Which edits improve a minibinder against a DUF3830 family protein?

The target is a DUF3830 family protein, and the sequence shown may be only one of its domains. The binder is a 64-residue minibinder made of two helices joined by a short loop. Everything here, the structures as well as the gains and losses in binding, is computed by a prediction model and not measured, so real binding may differ.

Target sequence: MRIIRFTEPGSGLDARCELLDAAAPASCNFLWSLAERNARFDAMHAIWTGPEISVPMPSAALPEGMDQPAIPAENATSYPDTGDIVLAYLAAGSTRGLPPGNFYDIGVFYGPGGRLLMPFGWIQANVCARILPEDLAKAQADCRTIRRNGACTFSIELG
Starting binder sequence: GLNLTKKQRKELKEIFEEFQDFSIEIYKPLLENMGKPNKFYRKMRREHHDYKEKFIKKVKKVLQ

Folding the sequences together gives this model.
Amino acid sequence: MRIIRFTEPGSGLDARCELLDAAAPASCNFLWSLAERNARFDAMHAIWTGPEISVPMPSAALPEGMDQPAIPAENATSYPDTGDIVLAYLAAGSTRGLPPGNFYDIGVFYGPGGRLLMPFGWIQANVCARILPEDLAKAQADCRTIRRNGACTFSIELG
Amino acid sequence: GLNLTKKQRKELKEIFEEFQDFSIEIYKPLLENMGKPNKFYRKMRREHHDYKEKFIKKVKKVLQ
């Protein structure tokens, strides 16, 4: 069982997540590659999808030297639940309104009622990790702090 | 179920497409300006909220 963690210094978020390697192997390998690099992104509380912190990753934002894979549907849903970590993949040229190249988005869902109705339409995303039960209550509180701020800086690390 | 007329279906389709177009035009600058101060994000969130209110009013008018 592989563990990654999301950290955000403004809120104090430090959430350990179990990778769902059997259910979503390609997605988990993508997250692991980010974690091995201590990847850091500008992120935001979602406007459209509910209780989500969204980490949009156009291909240009990925760490240098990291593969930009096509990621198949794996354990996919349009309705993420509390504690789900999802990875969305949209192929280059497939979706109006996105930057050039493959597009990736990590969603951290910290409450109920998540619905993946994006500005460019409904999507599915792979449920590829889950916040550990013992970290969930604090993570929910910290994500509500991020909600008040709006924008944040997310780091992805080995757990 | 909703028993919508052909005219209502056409009008709703146009309203939803307009809302999608606006939502994309909000999302583009959010992506381009990741890392800007929180007040930029809150401005975009406010613009989306105001447009959503107009969208809901248009939908209600078609369904009345």
């Amino acid at each position: 069982m592989r563990i990654i963690r999301f950290t955000e210094p403004g809120s104090g978020l430090d959430a350990r997540c179990e990778l769902l390697d059997a259910a979503a192997p390609a997605s988990c390998n993508f997250l692991w590659s980010l974690a091995e690099r201590n990847a850091r992104f500008d992120a935001m509380h979602a406007i459209w999808t509910g209780p989500e912190i969204s980490v949009p990753m156009p291909s240009a934002a990925l760490p240098e030297g990291m593969d930009q894979p096509a990621i198949p549907a794996e354990n996919a849903t349009s309705y993420p639940d509390t504690g789900d970590i999802v990875l969305a993949y949209l192929a280059a040229g497939s979706t109006r309104g996105l930057p050039p190249g493959n597009f990736y988005d990590i969603g951290v869902f910290y409450g109920p009622g998540g619905r993946l109705l994006m500005p460019f339409g409904w999507i599915q995303a792979n449920v590829c990790a889950r916040i550990l039960p013992e970290d969930l209550a604090k993570a929910q509180a910290d994500c509500r702090t991020i909600r008040r701020n709006g924008a944040c800086t997310f780091s992805i690390e080995l757990g | 179920g909703l028993n919508l007329t052909k005219k209502q279906r056409k009008e709703l389709k146009e309203i939803f497409e307009e809302f999608q177009d606006f939502s994309i035009e909000i999302y583009k600058p959010l992506l381009e300006n990741m890392g800007k101060p929180n007040k930029f994000y809150r401005k975009m969130r406010r613009e989306h909220h105001d447009y959503k209110e107009k969208f809901i009013k248009k939908v209600k008018k078609v369904l009345q």

In the starting design, the binder's first helix runs across the target's W48 and two target loops, one around R96 to P99 and the other around L117 to G121. Binder Y27 sits near the middle, packing on the target's M44, W48, P119 and F120, while binder D21 forms a salt bridge with the target's R96. Further along, binder L31 packs on the target's P56, P99 and F103. The second helix lies near the target's H45 to W48 and R147 to A151, where binder Y41 both packs and hydrogen-bonds to the backbone of H45. Each mutant below is compared with the running best, which at first is this design.

Is this binder a worse binder after Y27M+K28R+G35A+R42N than the running best is?

Prediction: Yes, it is expected to bind worse. On helix 1, Y27 packs on the target's M44, W48, P119 and F120; M27 keeps W48 and F120, reaches G97 and L98, but loses M44 and P119. K28 packs on the target's G97, which R28 only grazes. On helix 2, R42 hydrogen-bonds to the backbone of the target's N149, and N42 does not. G35, in the loop, stays just as marginal as A35. One possible reason is that methionine lacks the aromatic ring that lies against this greasy patch, but four edits came together. The running best stays as it was.

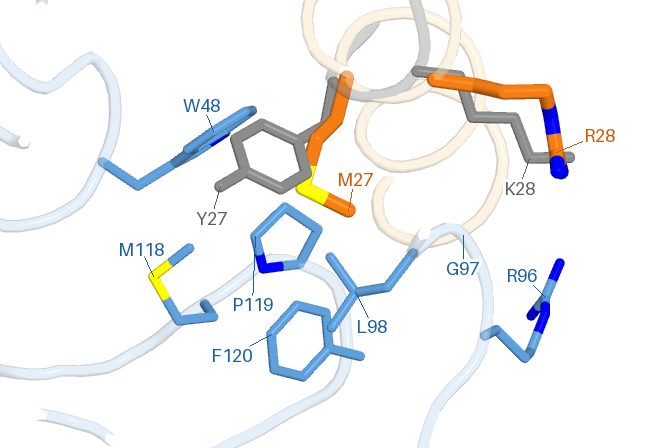
Close-up of Y27M and K28R near the target's W48, G97, L98, P119 and F120, with the old side chains gray, the new ones orange and the target's residues blue. Throughout, dashed lines are the polar contacts of just the one model drawn; the text goes by what most predictions agree on, which may be fewer bonds.

Explain whether the L30N+L31M+N38Q+H48F variant gains or loses affinity for the target compared with the running best.

Prediction: It loses affinity, by a large predicted margin, and the model no longer places the binder with confidence, so there are no new contacts to read. In the running best, L30 packs on the target's M44 and W48, and L31 on P56, P99 and F103. N38 hydrogen-bonds to the backbone of N149 and A151, and H48 packs on I47 and W48 while hydrogen-bonding to W48. L30N may be costly because it sets a polar amide against a greasy surface, though the edits cannot be separated. The running best is unchanged.

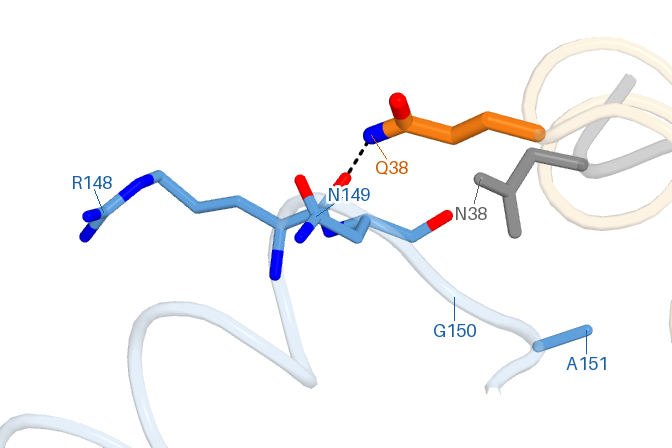
Close-up of N38Q beside the target's R148, N149, G150 and A151.

Would I26V+Y27F+L31V+H48L hurt how this binder sticks to the target?

Prediction: Yes, it is predicted to hurt badly, and again no trustworthy placement survives. I26 packs on the target's W48, Y27 on M44, W48, P119 and F120, and L31 on P56, P99 and F103, while H48 packs on I47 and W48 and hydrogen-bonds to W48. A likely contributor is lost bulk, since I26V and L31V both shorten greasy side chains that face the target. Which edit matters most is unknown. The running best is kept.

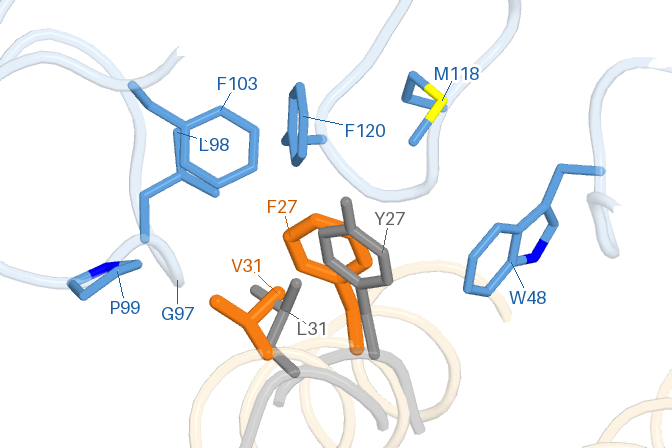
Close-up of Y27F and L31V near the target's W48, L98, P99, F103 and F120.

Assume Q20H+L31Y+G35A+K36R were introduced. Is binding to the target predicted to drop?

Prediction: Yes, it is predicted to drop a long way, with the binding pose lost. Q20 hydrogen-bonds to the backbone of the target's F120, and L31 packs on P56, P99 and F103. G35 and K36, both in the loop, only graze D42 and A151, so they offer little to lose. L31Y is a plausible problem, because tyrosine is larger than leucine and brings a polar hydroxyl to a greasy spot. Q20H could also contribute. The running best remains in place.

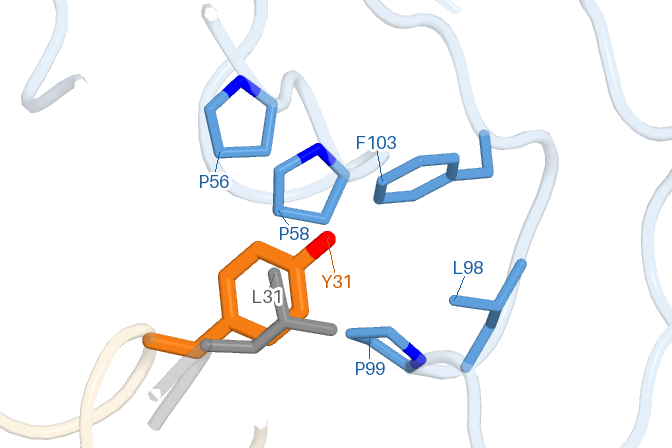
Close-up of L31Y near the target's P56, P58, L98, P99 and F103.

Tell me what I26Y+L31Q+Y41A+R42M does to affinity for the target.

Prediction: Lowers it, severely, and the model cannot settle on a pose. I26 packs on the target's W48 and L31 on P56, P99 and F103. On helix 2, Y41 packs on M44, H45, I47 and G150 and hydrogen-bonds to the backbone of H45, while R42 hydrogen-bonds to the backbone of N149. Alanine at 41 has neither the ring nor the hydroxyl of tyrosine, which probably costs binding, but three other edits share the blame. The running best does not change.

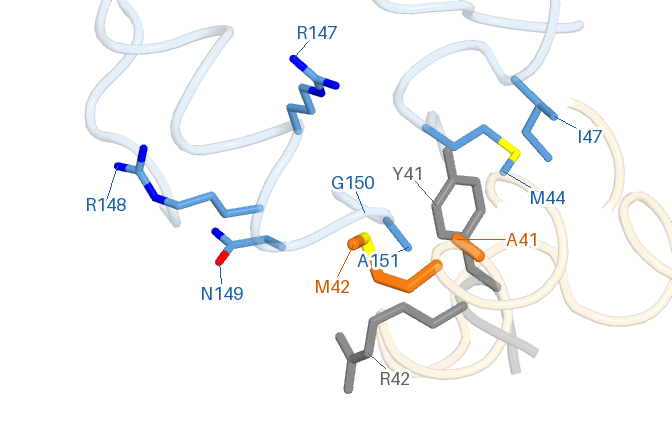
Close-up of Y41A and R42M near the target's M44, I47, N149 and G150.

Does K6P+M34L+N38S+R42L help or hurt?

Prediction: Helps; this mutant is modelled as a better binder. K6 has no steady contact with the target, and neither does P6. In the loop, M34 packs on the target's D42, A43, M44 and P56, and L34 keeps all of these except A43. S38 still packs on N149 but gives up the backbone hydrogen bonds N38 made to N149 and A151. L42 packs on N149 where R42 had hydrogen-bonded to its backbone. Elsewhere, Y27 gains M118 and Y41 gains N149. Greasy leucine may suit the surface beside M44 and P56, though no single edit can take the credit. This mutant becomes the running best.

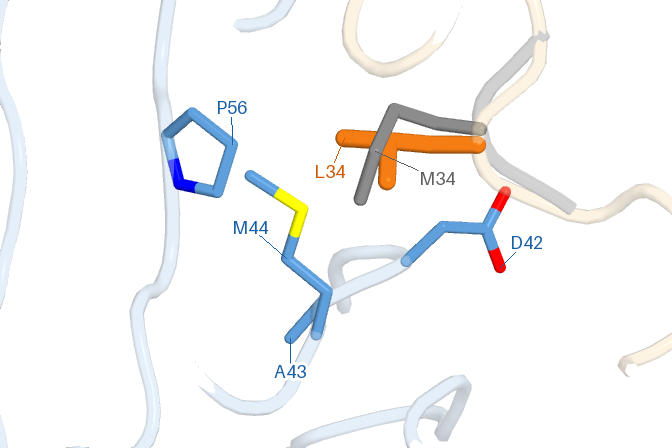
Close-up of M34L near the target's D42, A43, M44 and P56.

Is this binder a worse binder after K28S+L30M+L34M+R45I than the running best is?

Prediction: Yes, it is expected to bind far worse, even though the pose holds. S28 hydrogen-bonds to the backbone of the target's G97, where K28 had packed. M30 keeps M44 but trades W48 for I47, and M34 regains A43. I45 still packs on I47, yet it loses the hydrogen bond R45 made to the backbone of R147, as expected of a side chain with no polar group. Nearby, I26 loses W48, S38 loses N149 and Y41 loses H45. The few gains, such as a hydrogen bond from G35's backbone to D42, do not make up for this in the prediction. The running best stays.

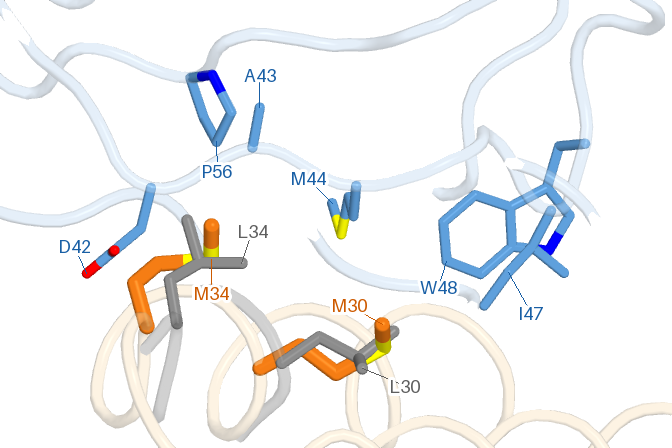
Close-up of L34M and L30M near the target's D42, A43, M44, I47, W48 and P56.

Explain whether the E18A+F19Y variant gains or loses affinity for the target compared with the running best.

Prediction: It gains affinity, according to the model. Both positions are on helix 1, and neither E18 nor F19 touches the target steadily. A18 does not either, while Y19 just grazes the target's W48. The clearer change is at an unedited neighbor: S23 now hydrogen-bonds to W48. Y27 loses its contact with M118. The gain may come partly from that new bond, but the two edits were not tried apart. This mutant is the new running best.

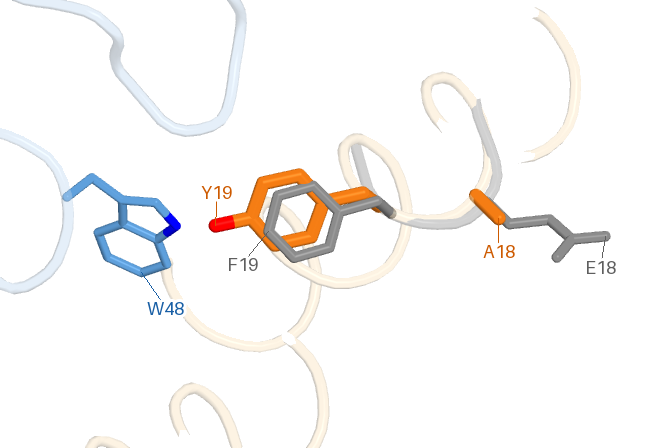
Close-up of F19Y and E18A near the target's W48.

Would M44K+H49A+F55Y+L63V hurt how this binder sticks to the target?

Prediction: No, it should help, actually. All four binder positions lie on helix 2, and none has a steady target contact before or after the edits. The shifts elsewhere are mixed: Y27 regains the target's M118 but loses L98, and L30 loses W48. These contacts do not explain the gain. M44K and F55Y do make the helix more polar away from the interface, which may suit the binder itself, but that is only a guess. This mutant becomes the running best.

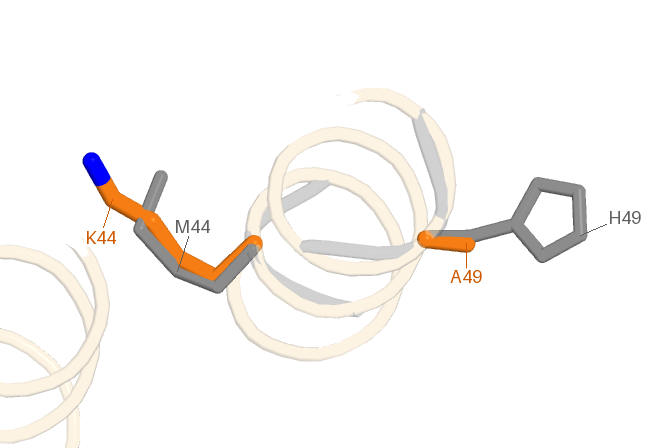
Close-up of M44K and H49A on the binder, with no target residue near enough to be drawn.

Assume S23K+L31Q were introduced. Is binding to the target predicted to drop?

Prediction: Yes, predicted to drop. K23 still packs on the target's W48 and P119 but loses the hydrogen bond S23 made to W48. Q31 keeps F103 and loses P56. Farther off, I24 loses F120, R45 loses I47 and H48 loses its hydrogen bond to W48, while Q20 gains hydrogen bonds to the backbone of M118 and P119. A polar amide at 31 probably fits poorly beside greasy P56 and F103, although S23K may share the cost. The running best is retained.

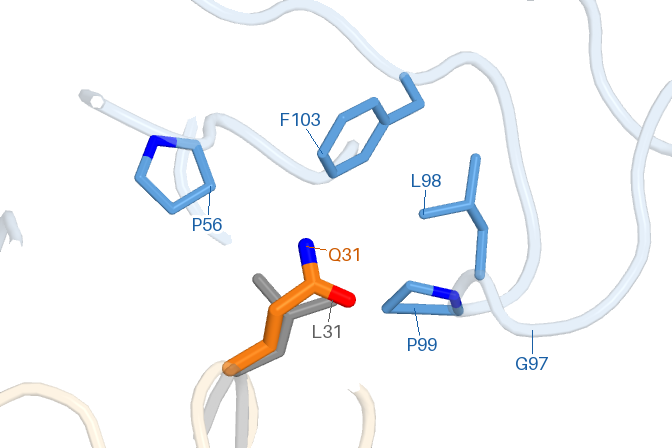
Close-up of L31Q near the target's P56, G97, L98, P99 and F103.

Tell me what A18V+Q20E+K36Q+Q64N does to affinity for the target.

Prediction: Lowers it, on the model's estimate. The surprise is at 20: Q20 only grazes the target's R96, P119, F120 and G121, whereas E20 forms a salt bridge with R96 and packs on F120. Positions 18 and 64 have no steady contact before or after, and Q36 grazes A151 just as K36 did. The contacts therefore do not explain the loss, and an added salt bridge is no guarantee of a better prediction. The running best holds.

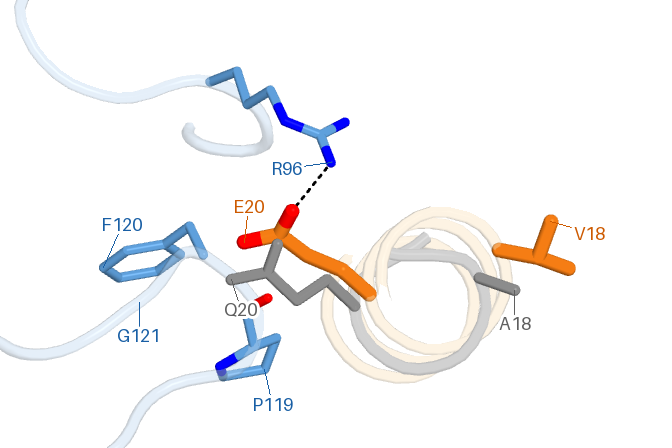
Close-up of Q20E and A18V near the target's R96, P119, F120 and G121.

Does L31I+R45G help or hurt?

Prediction: Hurts, with a large predicted loss. I31 keeps the target's P56 and F103 and even adds P99, so its own contacts look sound. G45 merely grazes I47 and loses the hydrogen bond R45 made to the backbone of R147. L34 also loses M44, and Y41 loses N149. Glycine has no side chain to replace arginine's contacts, which may account for much of the drop, but L31I is not cleared. The running best is not replaced.

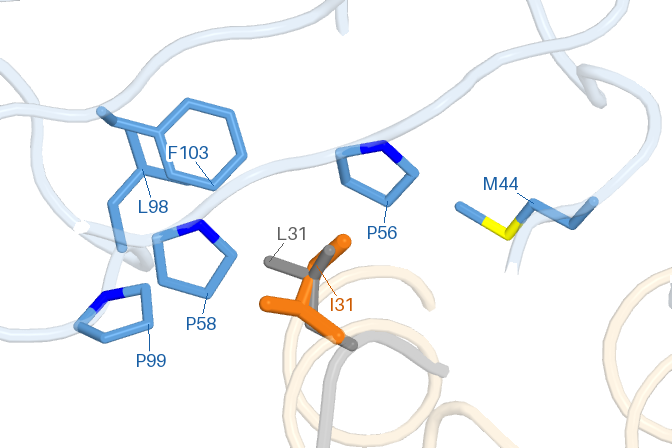
Close-up of L31I near the target's M44, P56, P99 and F103.

Is this binder a worse binder after Q20F+I24N+L34V+Y41G than the running best is?

Prediction: Yes, it is predicted to bind far worse, with no dependable pose. Q20 makes only marginal contacts, but I24 packs on the target's R96, P119 and F120, and L34 on D42, A43, M44 and P56. Y41 packs on M44, H45, I47, N149 and G150 and hydrogen-bonds to the backbone of H45. Y41G removes that whole side chain, a likely though unproven source of the loss. The running best carries on.

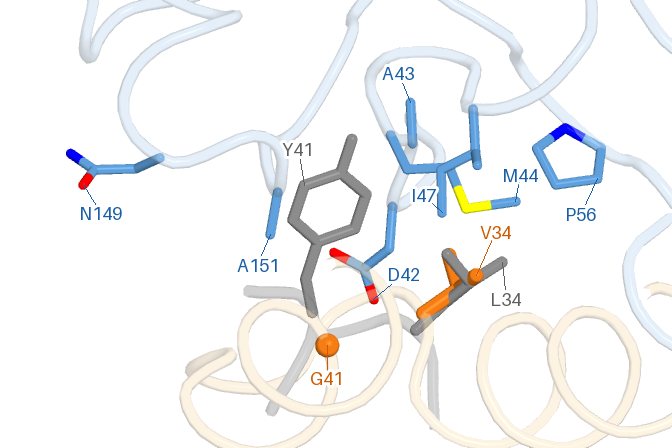
Close-up of L34V and Y41G, laid onto the earlier design's pose, near the target's M44, I47, P56 and N149.

Explain whether the D21E+Y41L variant gains or loses affinity for the target compared with the running best.

Prediction: It loses affinity, and the modelled loss is large. E21 keeps the salt bridge D21 makes with the target's R96. L41 holds on to M44 and G150 and adds A151, but loses H45, I47 and N149 along with the hydrogen bond to H45's backbone. Elsewhere, I24 loses R96, S38 loses N149 and L30 gains W48. Leucine is greasy but has no hydroxyl to hydrogen-bond with, so Y41L is the likelier cause. The running best is untouched.

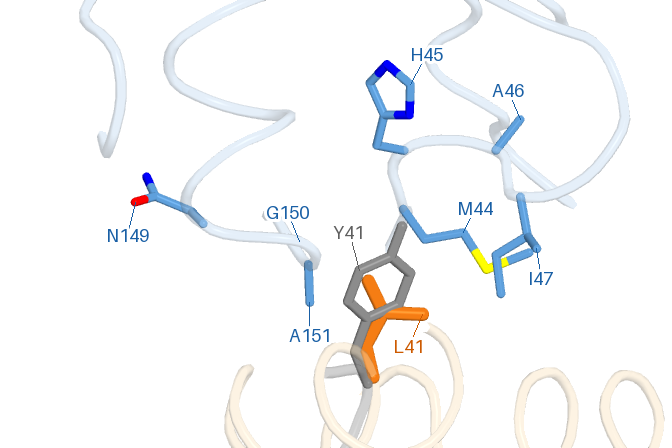
Close-up of Y41L near the target's M44, H45, I47, N149, G150 and A151.

Would S23L+Y41K hurt how this binder sticks to the target?

Prediction: Yes, it is predicted to hurt greatly, and the pose is lost. S23 packs on the target's W48 and P119 and hydrogen-bonds to W48; leucine cannot make that bond with its side chain. Y41 has the broad set of contacts already described, from M44 to G150. Lysine there is charged and has no ring, which probably suits the mixed surface poorly. The two effects cannot be told apart. The running best stands.

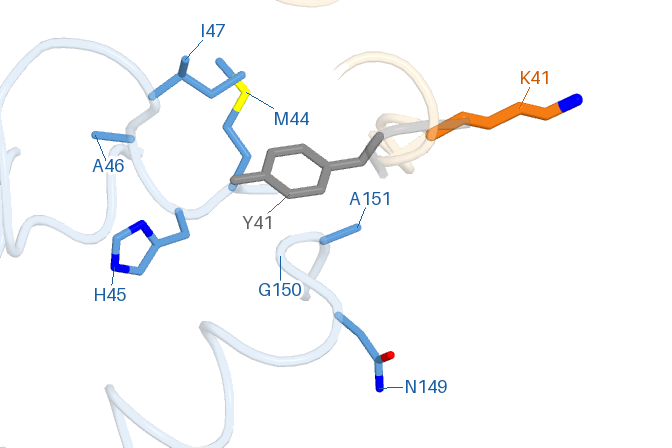
Close-up of Y41K, laid onto the earlier design's pose, near the target's M44, H45, I47, N149 and G150.

Assume Y19R+I24M+L31F+Y41F were introduced. Is binding to the target predicted to drop?

Prediction: Yes, predicted to drop sharply, though the pose survives. F31 gains contacts, packing on the target's P56, P58, L98, P99 and F103. M24 swaps R96 for G97, and R19 loses the slight touch Y19 had on W48. F41 packs on M44, G150 and A151 but loses H45, I47, N149 and the hydrogen bond to H45's backbone. S23 also loses its hydrogen bond to W48, and K28 loses G97. The missing hydroxyl at 41 is a reasonable suspect, since phenylalanine keeps the ring, but the other edits may contribute. The running best is unchanged.

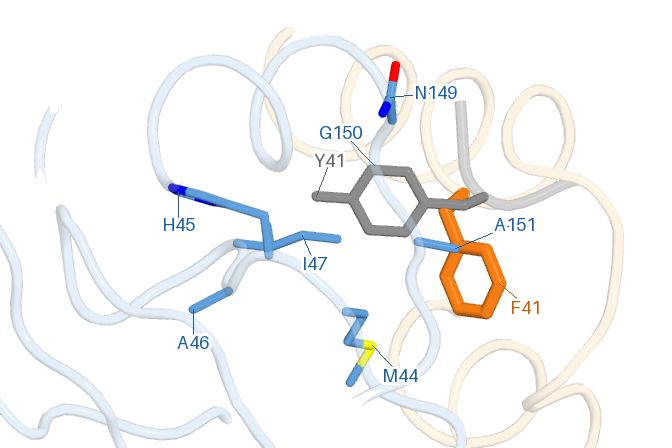
Close-up of Y41F near the target's M44, H45, I47, N149, G150 and A151.

The overall best is therefore the M44K+H49A+F55Y+L63V mutant, which also carries K6P, M34L, N38S, R42L, E18A and F19Y. It is predicted to bind far better than the starting design, and its modelled interface is confident.

Final binder sequence: GLNLTPKQRKELKEIFEAYQDFSIEIYKPLLENLGKPSKFYLKKRREHADYKEKYIKKVKKVVQ

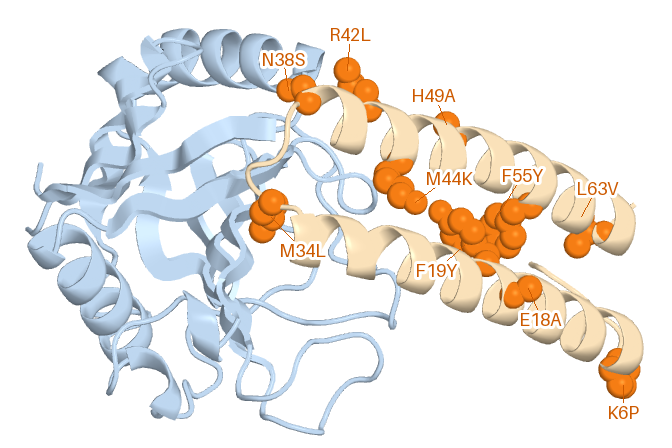
The whole final complex, with the target pale blue, the binder pale orange and the side chains that differ from the start shown as orange spheres.

What does this target want from a binder? The predictions favor tyrosine at binder position 41, where its ring packs between the target's M44 to I47 and N149 to G150 and its hydroxyl side of the chemistry allows a hydrogen bond to H45's backbone. Alanine, glycine, leucine, lysine and phenylalanine all appear in mutants that fare far worse, though never alone. They also favor leucine at 31, beside the target's P56 and F103. Every replacement tried there sits in a losing mutant, including isoleucine and phenylalanine, which kept or added contacts, so contact alone is a poor guide.

Around the target's W48, the favored set is greasy I26, aromatic Y27, and S23 and H48, which can both pack and hydrogen-bond. Keep D21 for its salt bridge with R96, I24 for R96, P119 and F120, and R45 for I47 and the backbone of R147. Leucine at 34 and 42 and serine at 38 arrived together in a winning mutant, so their separate worth is unsettled. Away from the interface, edits can still help, for reasons the contacts do not show.

What the predictions advise against is placing polar or charged side chains where greasy ones face the target, cutting R45 or Y41 down to glycine, and trusting one new contact, even a salt bridge, to outweigh losses elsewhere.